Designing a minibinder against a bacterial DUF1330 protein

The surface covered by the binder in this study was built from helices and proline-rich loops, with nonpolar side chains lying among charged and polar ones. It belonged to the target, a bacterial DUF1330 domain-containing protein. All structures and binding effects described here were computed, not measured.

Target sequence: MAEHYIDPSPANFQAFKDLPRDEPILMLNLLRYRNLAQYPPGHEHHGNGWSGRRAYEEYGTTSGPIFKRVGGEIVWRGAFQAMVTGPDDQSWHDGFVARYPHAGAFFEMITDADYKQAVINRTAALIDSRLMRFEPGEVGGGFG

Starting binder: QSPISSLYDEEDAAFFLQFGLSAVIQGDEERIEEIERLLEEGEEEAEEEGNEELRERFREYSREFDSYQQ

Predicted complex (target, then binder):
Amino acid sequence: MAEHYIDPSPANFQAFKDLPRDEPILMLNLLRYRNLAQYPPGHEHHGNGWSGRRAYEEYGTTSGPIFKRVGGEIVWRGAFQAMVTGPDDQSWHDGFVARYPHAGAFFEMITDADYKQAVINRTAALIDSRLMRFEPGEVGGGFG
Amino acid sequence: QSPISSLYDEEDAAFFLQFGLSAVIQGDEERIEEIERLLEEGEEEAEEEGNEELRERFREYSREFDSYQQ
């Protein structure tokens, strides 16, 4: 019944850290936005009426320089249309895949002081999400 | 060969801040308390290992987490 995942749990984060740090990674994101963004009291955007999607755009704008500096790039992006196979009551708004040249780049990004400010927008924007690490594979060919 | 290292480092502290912000926004008092405990444990473990730089990082992150709560 618990379907609201915004940030990793400590156990999942540890498992992520235990994987190789010096290999390229793909980070699959599935996003469901709040109707109204939820900023903490005292934040400059608290109560400003932004939608979750608008807050996520702000996250993209403010995190972008750090994401690019560490070598990140978006390699796939799409708007969700339908759950073809999966839980009947689960839906999303958007998805994307970010590629990092190695897992250490992701850690460099999340420990950056400017990113720590930017990520507040992401937390305010989302009611649910998935963040999954994949090893890059060859593309093309068939399904297998 | 098992690694012998602290359970917590600077990356853990940064991630706990991100996790804690979500807990504050949601009003999840149990997770807020859990984050406070994890940051304290990280500082204590760094002290036991004699890692002054890491100890100072956890103290800084604890102050930052307090600021999320007004």

The starting binder, a helical protein of 70 residues, could not be placed reliably on the target. It served as the first working design, the best sequence so far, to which the next trial's edits were applied.

Trial 1 made Leu38Val in the binder's second helix and left the ranking about the same. Neither version had a dependable position on the target, so no contacts could be compared. Leucine was retained.

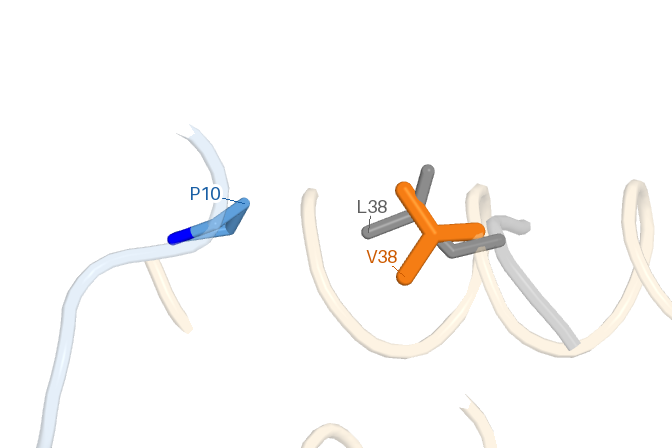
Leu38Val with the target's Pro10, showing the old side chain in gray, the new one in orange and the target in blue. In every panel, a dashed line is a polar contact in that particular model; the discussion ignores those that don't recur across predictions.

In trial 2, Glu11Gly in the first helix was disfavored by the calculation and dropped. Glycine removes a negative charge and tends to destabilize helices. Either effect might have mattered, but the binding geometry remained uncertain.

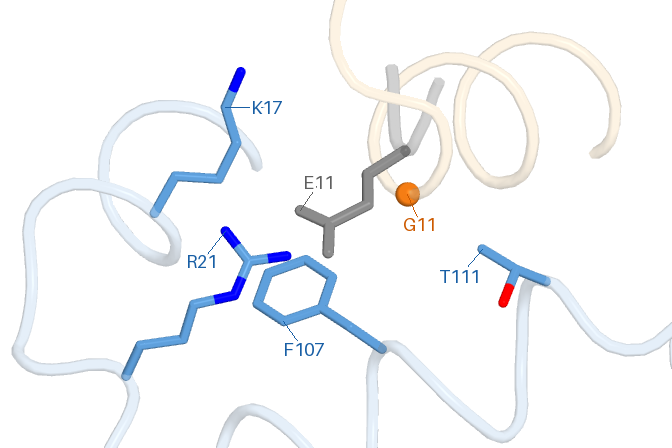
Glu11Gly with the target's Lys17, Arg21, Phe107 and Thr111.

Trial 3, Tyr61Phe in the third helix, came out roughly level. Removing the ring's hydroxyl did not settle the binder's placement, and tyrosine stayed.

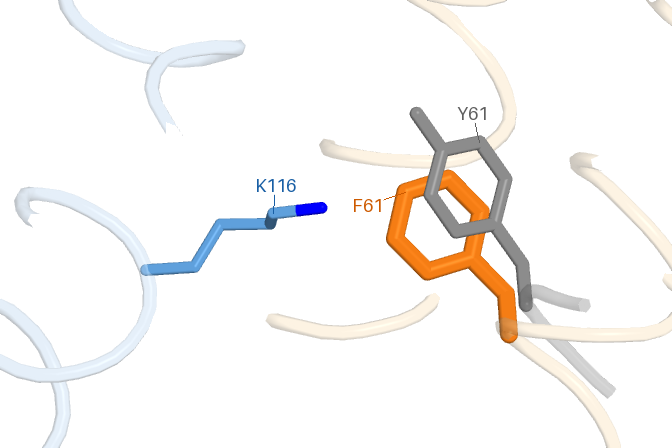
Tyr61Phe with the target's Lys116.

Leu21His, in trial 4, made little difference to the prediction and was not kept. With a more polar side chain at this first-helix position, the binder still lacked a defined site.

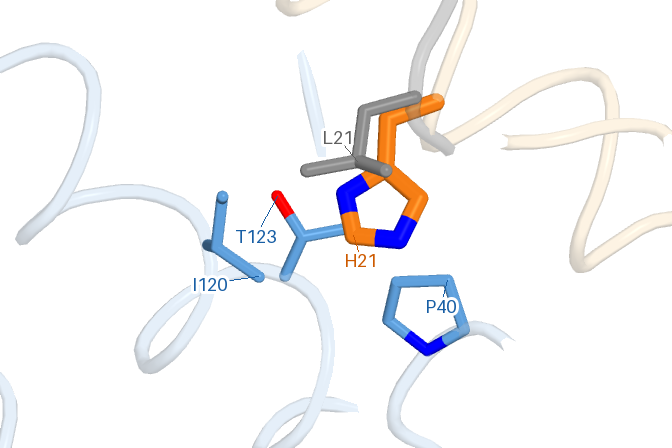
Leu21His with the target's Pro40, Ile120 and Thr123.

Trial 5 introduced Ala14Asn in the first helix and gave a poorer predicted binder. Asparagine suits helices less well than alanine, a possible cause, though there were no trustworthy contacts to examine. Alanine remained.

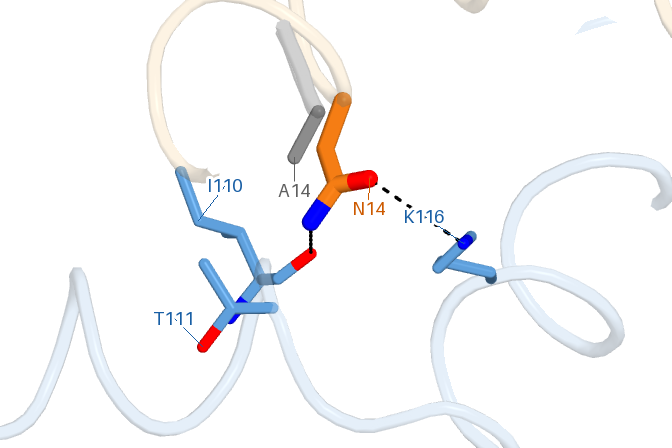
Ala14Asn with the target's Ile110, Thr111 and Lys116.

Trial 6, Asp12Glu in the same helix, ranked alongside the working design and was set aside. The longer side chain kept its charge, and the docking stayed unresolved.

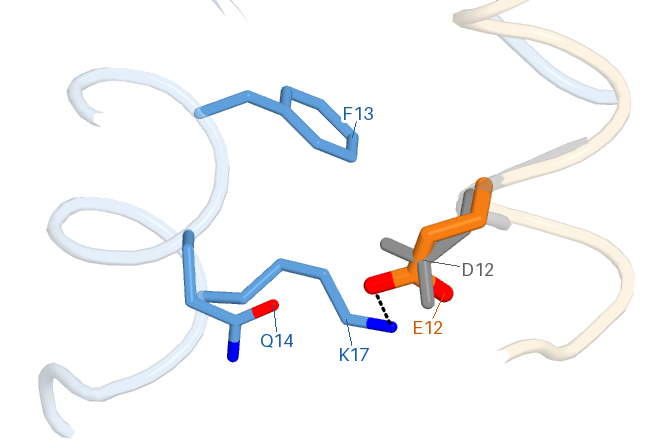
Asp12Glu with the target's Phe13, Gln14 and Lys17.

In trial 7, Leu17Phe in the first helix came out far ahead in the prediction. The binder now took up a well-defined position, with its Phe17 against the target's Lys116. Lysine has a long hydrocarbon stem beneath its charge, and a broad, rigid ring may have covered that stem better than leucine could. This variant became the working design.

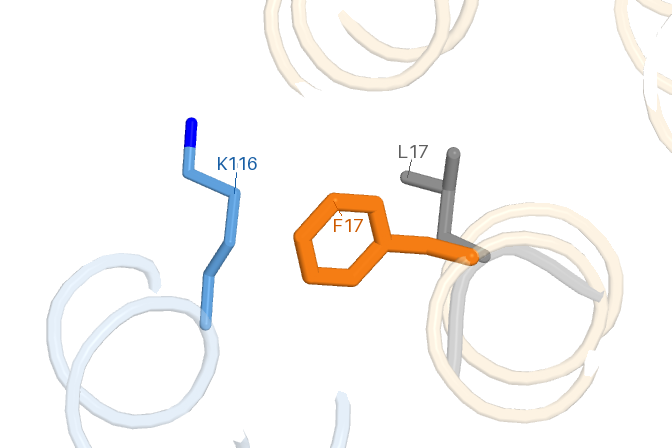
Leu17Phe with the target's Lys116.

Trial 8 made Glu64Asn in the third helix, with essentially no change in rank. Both side chains lay against the target's Lys116 and hydrogen-bonded to its Gln117, but only glutamate formed a salt bridge with that lysine. The binder's Tyr68 gained a hydrogen bond to the same glutamine, so the bridge was perhaps dispensable or its loss offset. Glutamate stayed.

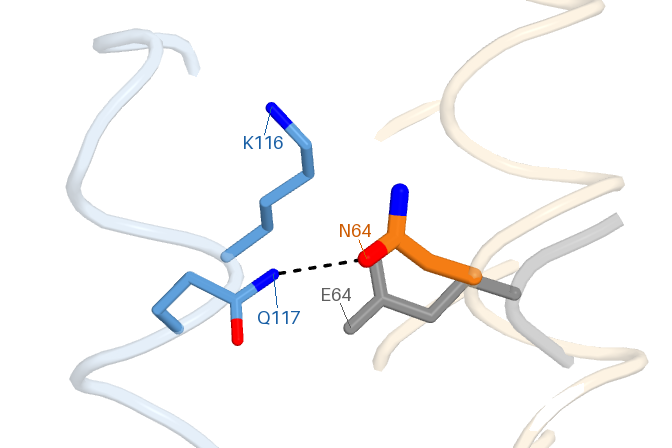
Glu64Asn with the target's Lys116 and Gln117.

Leu21Val, in trial 9, was favored by the calculation and carried forward. Leucine had rested on the target's Ile120, whereas valine met its Pro40. The binder's Phe17 now reached that isoleucine, and its Phe19 shifted from the target's Pro10 to Asp7. The shorter side chain plausibly let the first helix reseat, outweighing the loss of a salt bridge from binder Glu11 to target Lys17 and a contact from binder Ile25 to target Thr123.

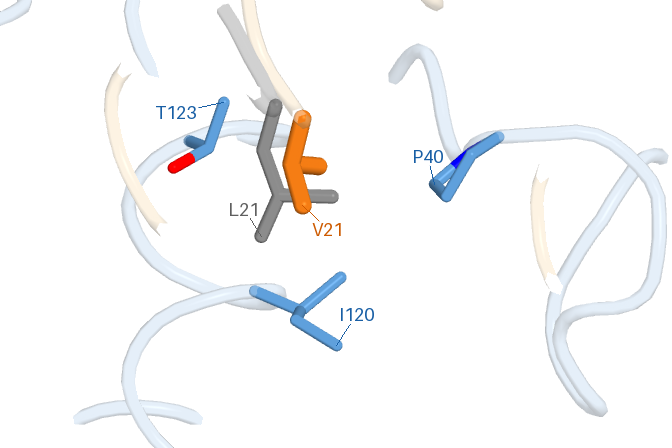
Leu21Val with the target's Pro40, Ile120 and Thr123.

Trial 10, Glu11Arg, was computed to be unfavorable. Glutamate had touched the target's Lys17, Phe107 and Thr111 and formed a salt bridge with its Arg21. Arginine instead brought positive charge close to both basic residues, and the binder's Asp9 lost its bridge to target Lys17. Repulsion was the likely cause, and the edit was discarded.

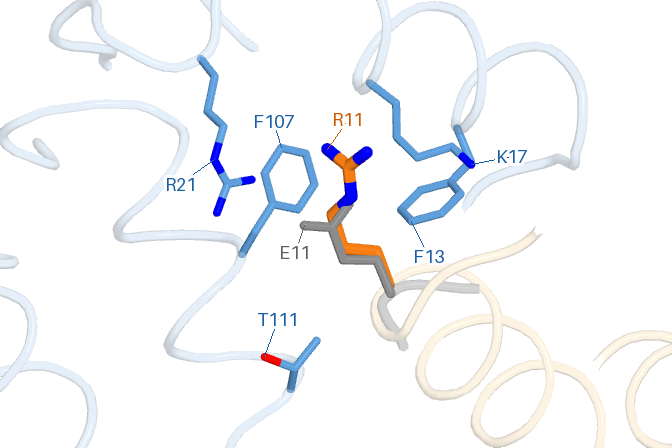
Glu11Arg with the target's Lys17, Arg21, Phe107 and Thr111.

Trial 11 combined Glu11Phe + Tyr61Met and ranked far lower. The binder's Phe11 lay against the target's Arg21, Phe107 and Thr111 but could form no salt bridge. Methionine kept tyrosine's contact with target Lys116, while, among other shifts, binder Glu64 stopped packing against that lysine and binder Tyr68 left target Gly42. A cost for losing the acid would fit the other edits at position 11, but the methionine's share could not be separated. Neither edit was kept.

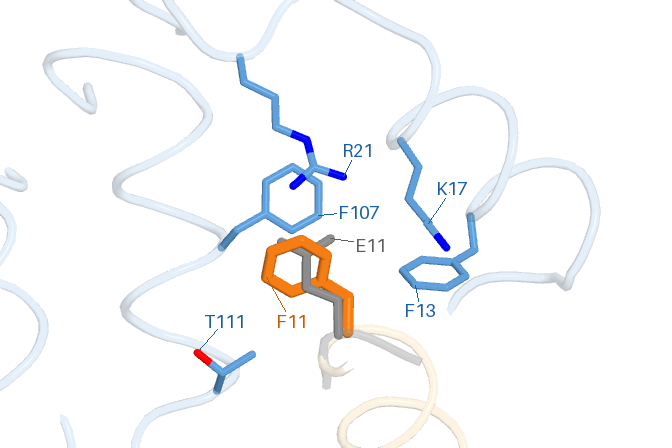
Glu11Phe with the target's Lys17, Arg21, Phe107 and Thr111.

In trial 12, Ser67Arg + Tyr68Leu in the third helix gave a better predicted binder. Serine had only grazed the target's Pro41 and Gly42, whereas arginine hydrogen-bonded to that glycine's backbone. Leucine preserved tyrosine's contacts with the target's Pro40, His43 and Ile120 and added a main-chain hydrogen bond to the same glycine. Elsewhere, binder Glu11 regained its bridge to target Lys17, and binder Phe17 and Val21 reached target Val119 and Ile120, respectively. A longer donor beside a smaller hydrophobe may have fitted the loop more closely, though neither was tested alone. Both entered the working design.

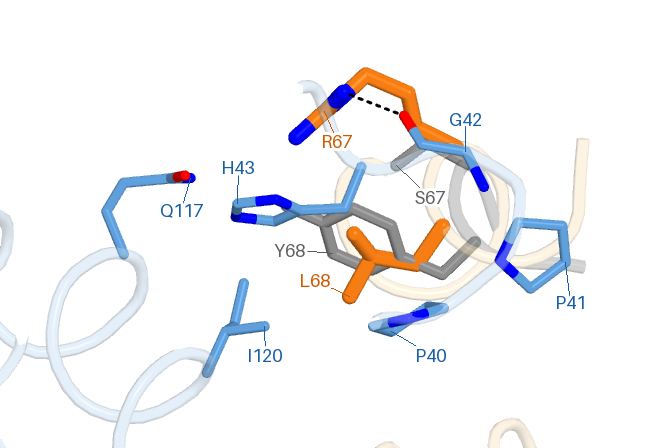
Ser67Arg + Tyr68Leu with the target's Pro40, Pro41, Gly42, His43 and Ile120.

Trial 13, Ser2Asp, was about neutral in the calculation and was not adopted. Neither residue at this binder loop position made lasting contact with the target.

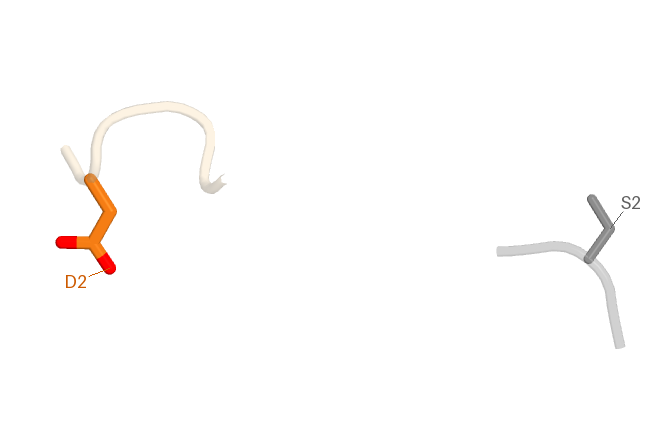
Ser2Asp, with the old binder laid onto the new pose and no target residue near enough to draw.

Phe15Leu, in trial 14, scarcely moved the ranking. From the first helix, phenylalanine had covered the target's Pro8, Ser9, Pro10 and Phe13, of which leucine kept Pro8 and Phe13. Binder Gln18 also lost its hydrogen bond to target Asp7. New contacts from binder Phe19 to target Pro10 and binder Glu11 to target Phe13 may have compensated. Phenylalanine was retained.

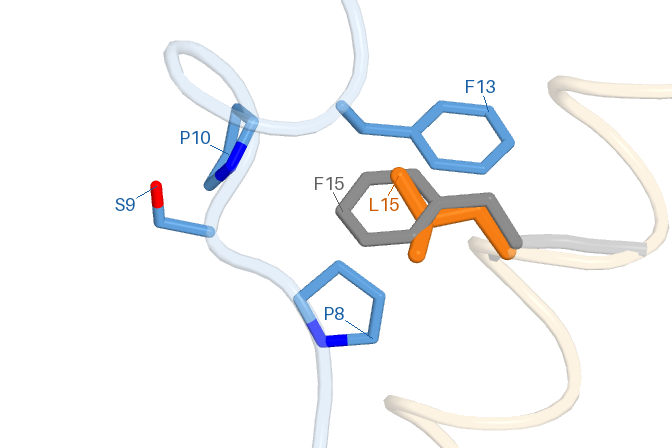
Phe15Leu with the target's Pro8, Ser9, Pro10 and Phe13.

Trial 15 paired Ile4Phe + Phe15Leu and came out about even with the working design. Position 4, in a binder loop, did not steadily engage the target with either side chain, and the leucine behaved much as it had alone. Both edits were left out.

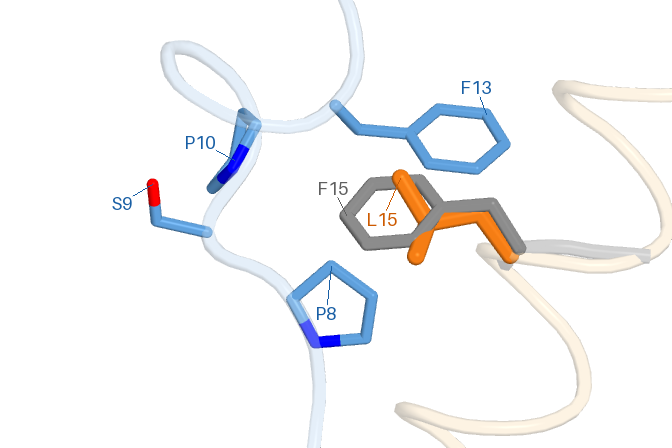
Phe15Leu in the paired variant, with the target's Pro8, Ser9, Pro10 and Phe13.

In trial 16, Ile35Val in the second helix left the prediction nearly unchanged. Neither side chain held a contact with the target, and binder Phe19 parted from target Asp7 at no evident cost. Isoleucine stayed.

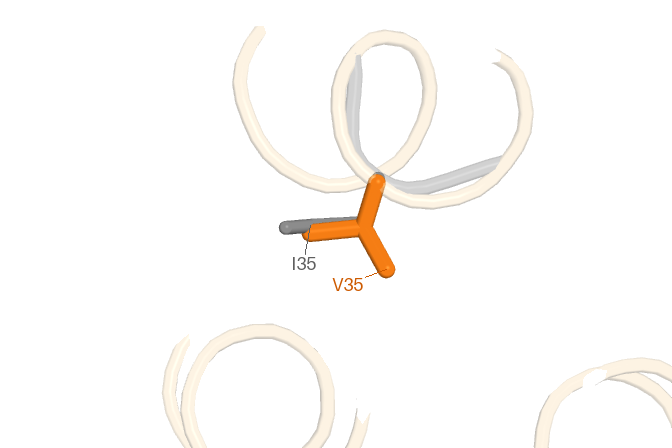
Ile35Val, with no target residue near enough to draw.

Trial 17, Asn51Asp, ranked about equally and was not taken up. This binder loop residue had no persistent partner on the target, with or without the charge.

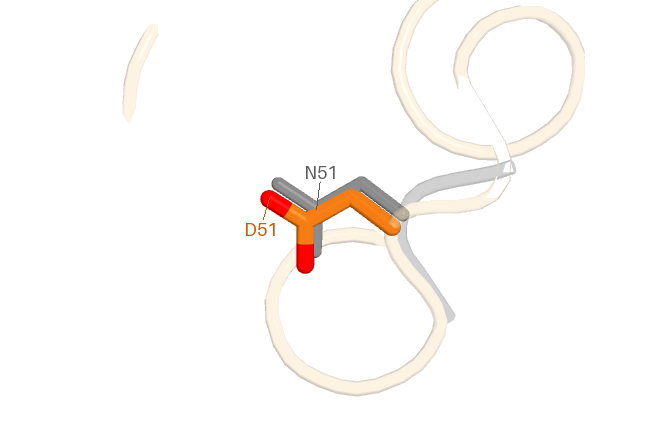
Asn51Asp, with no target residue close enough to show.

The best design overall was therefore that of trial 12, carrying Leu17Phe + Leu21Val + Ser67Arg + Tyr68Leu. It ranked far higher than the start and had a confidently predicted interface.

Final binder: QSPISSLYDEEDAAFFFQFGVSAVIQGDEERIEEIERLLEEGEEEAEEEGNEELRERFREYSREFDRLQQ

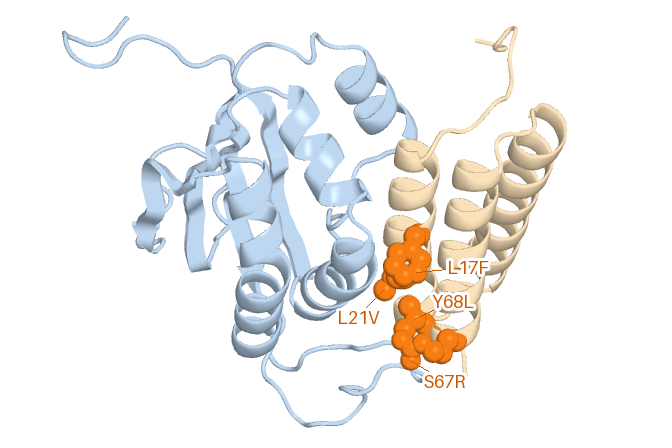
The final complex, with the target pale blue, the binder pale orange and the side chains that differ from the start as orange spheres.

Against this target, the predictions favored an interface carried by the binder's first and third helices. At its center, they preferred phenylalanine at binder position 17, over the target's Lys116, Val119 and Ile120, and a compact valine at position 21, among the target's Pro40, Ile120 and Thr123. The binder's Arg67 and Leu68 were favored as a pair, offering hydrogen bonds and nonpolar contact to the target's loop around Gly42. Acidic side chains suited the target's basic patch, where binder Glu11 paired with Lys17 and Arg21, and binder Asp9 and Asp12 with the same lysine.

Binder position 15 accepted either phenylalanine or leucine, and position 64 either glutamate or asparagine, while edits away from the interface brought no predicted gain. The changes to avoid, by these calculations, were removing or reversing the negative charge at binder position 11 and, on evidence from before the placement was defined, putting asparagine at position 14.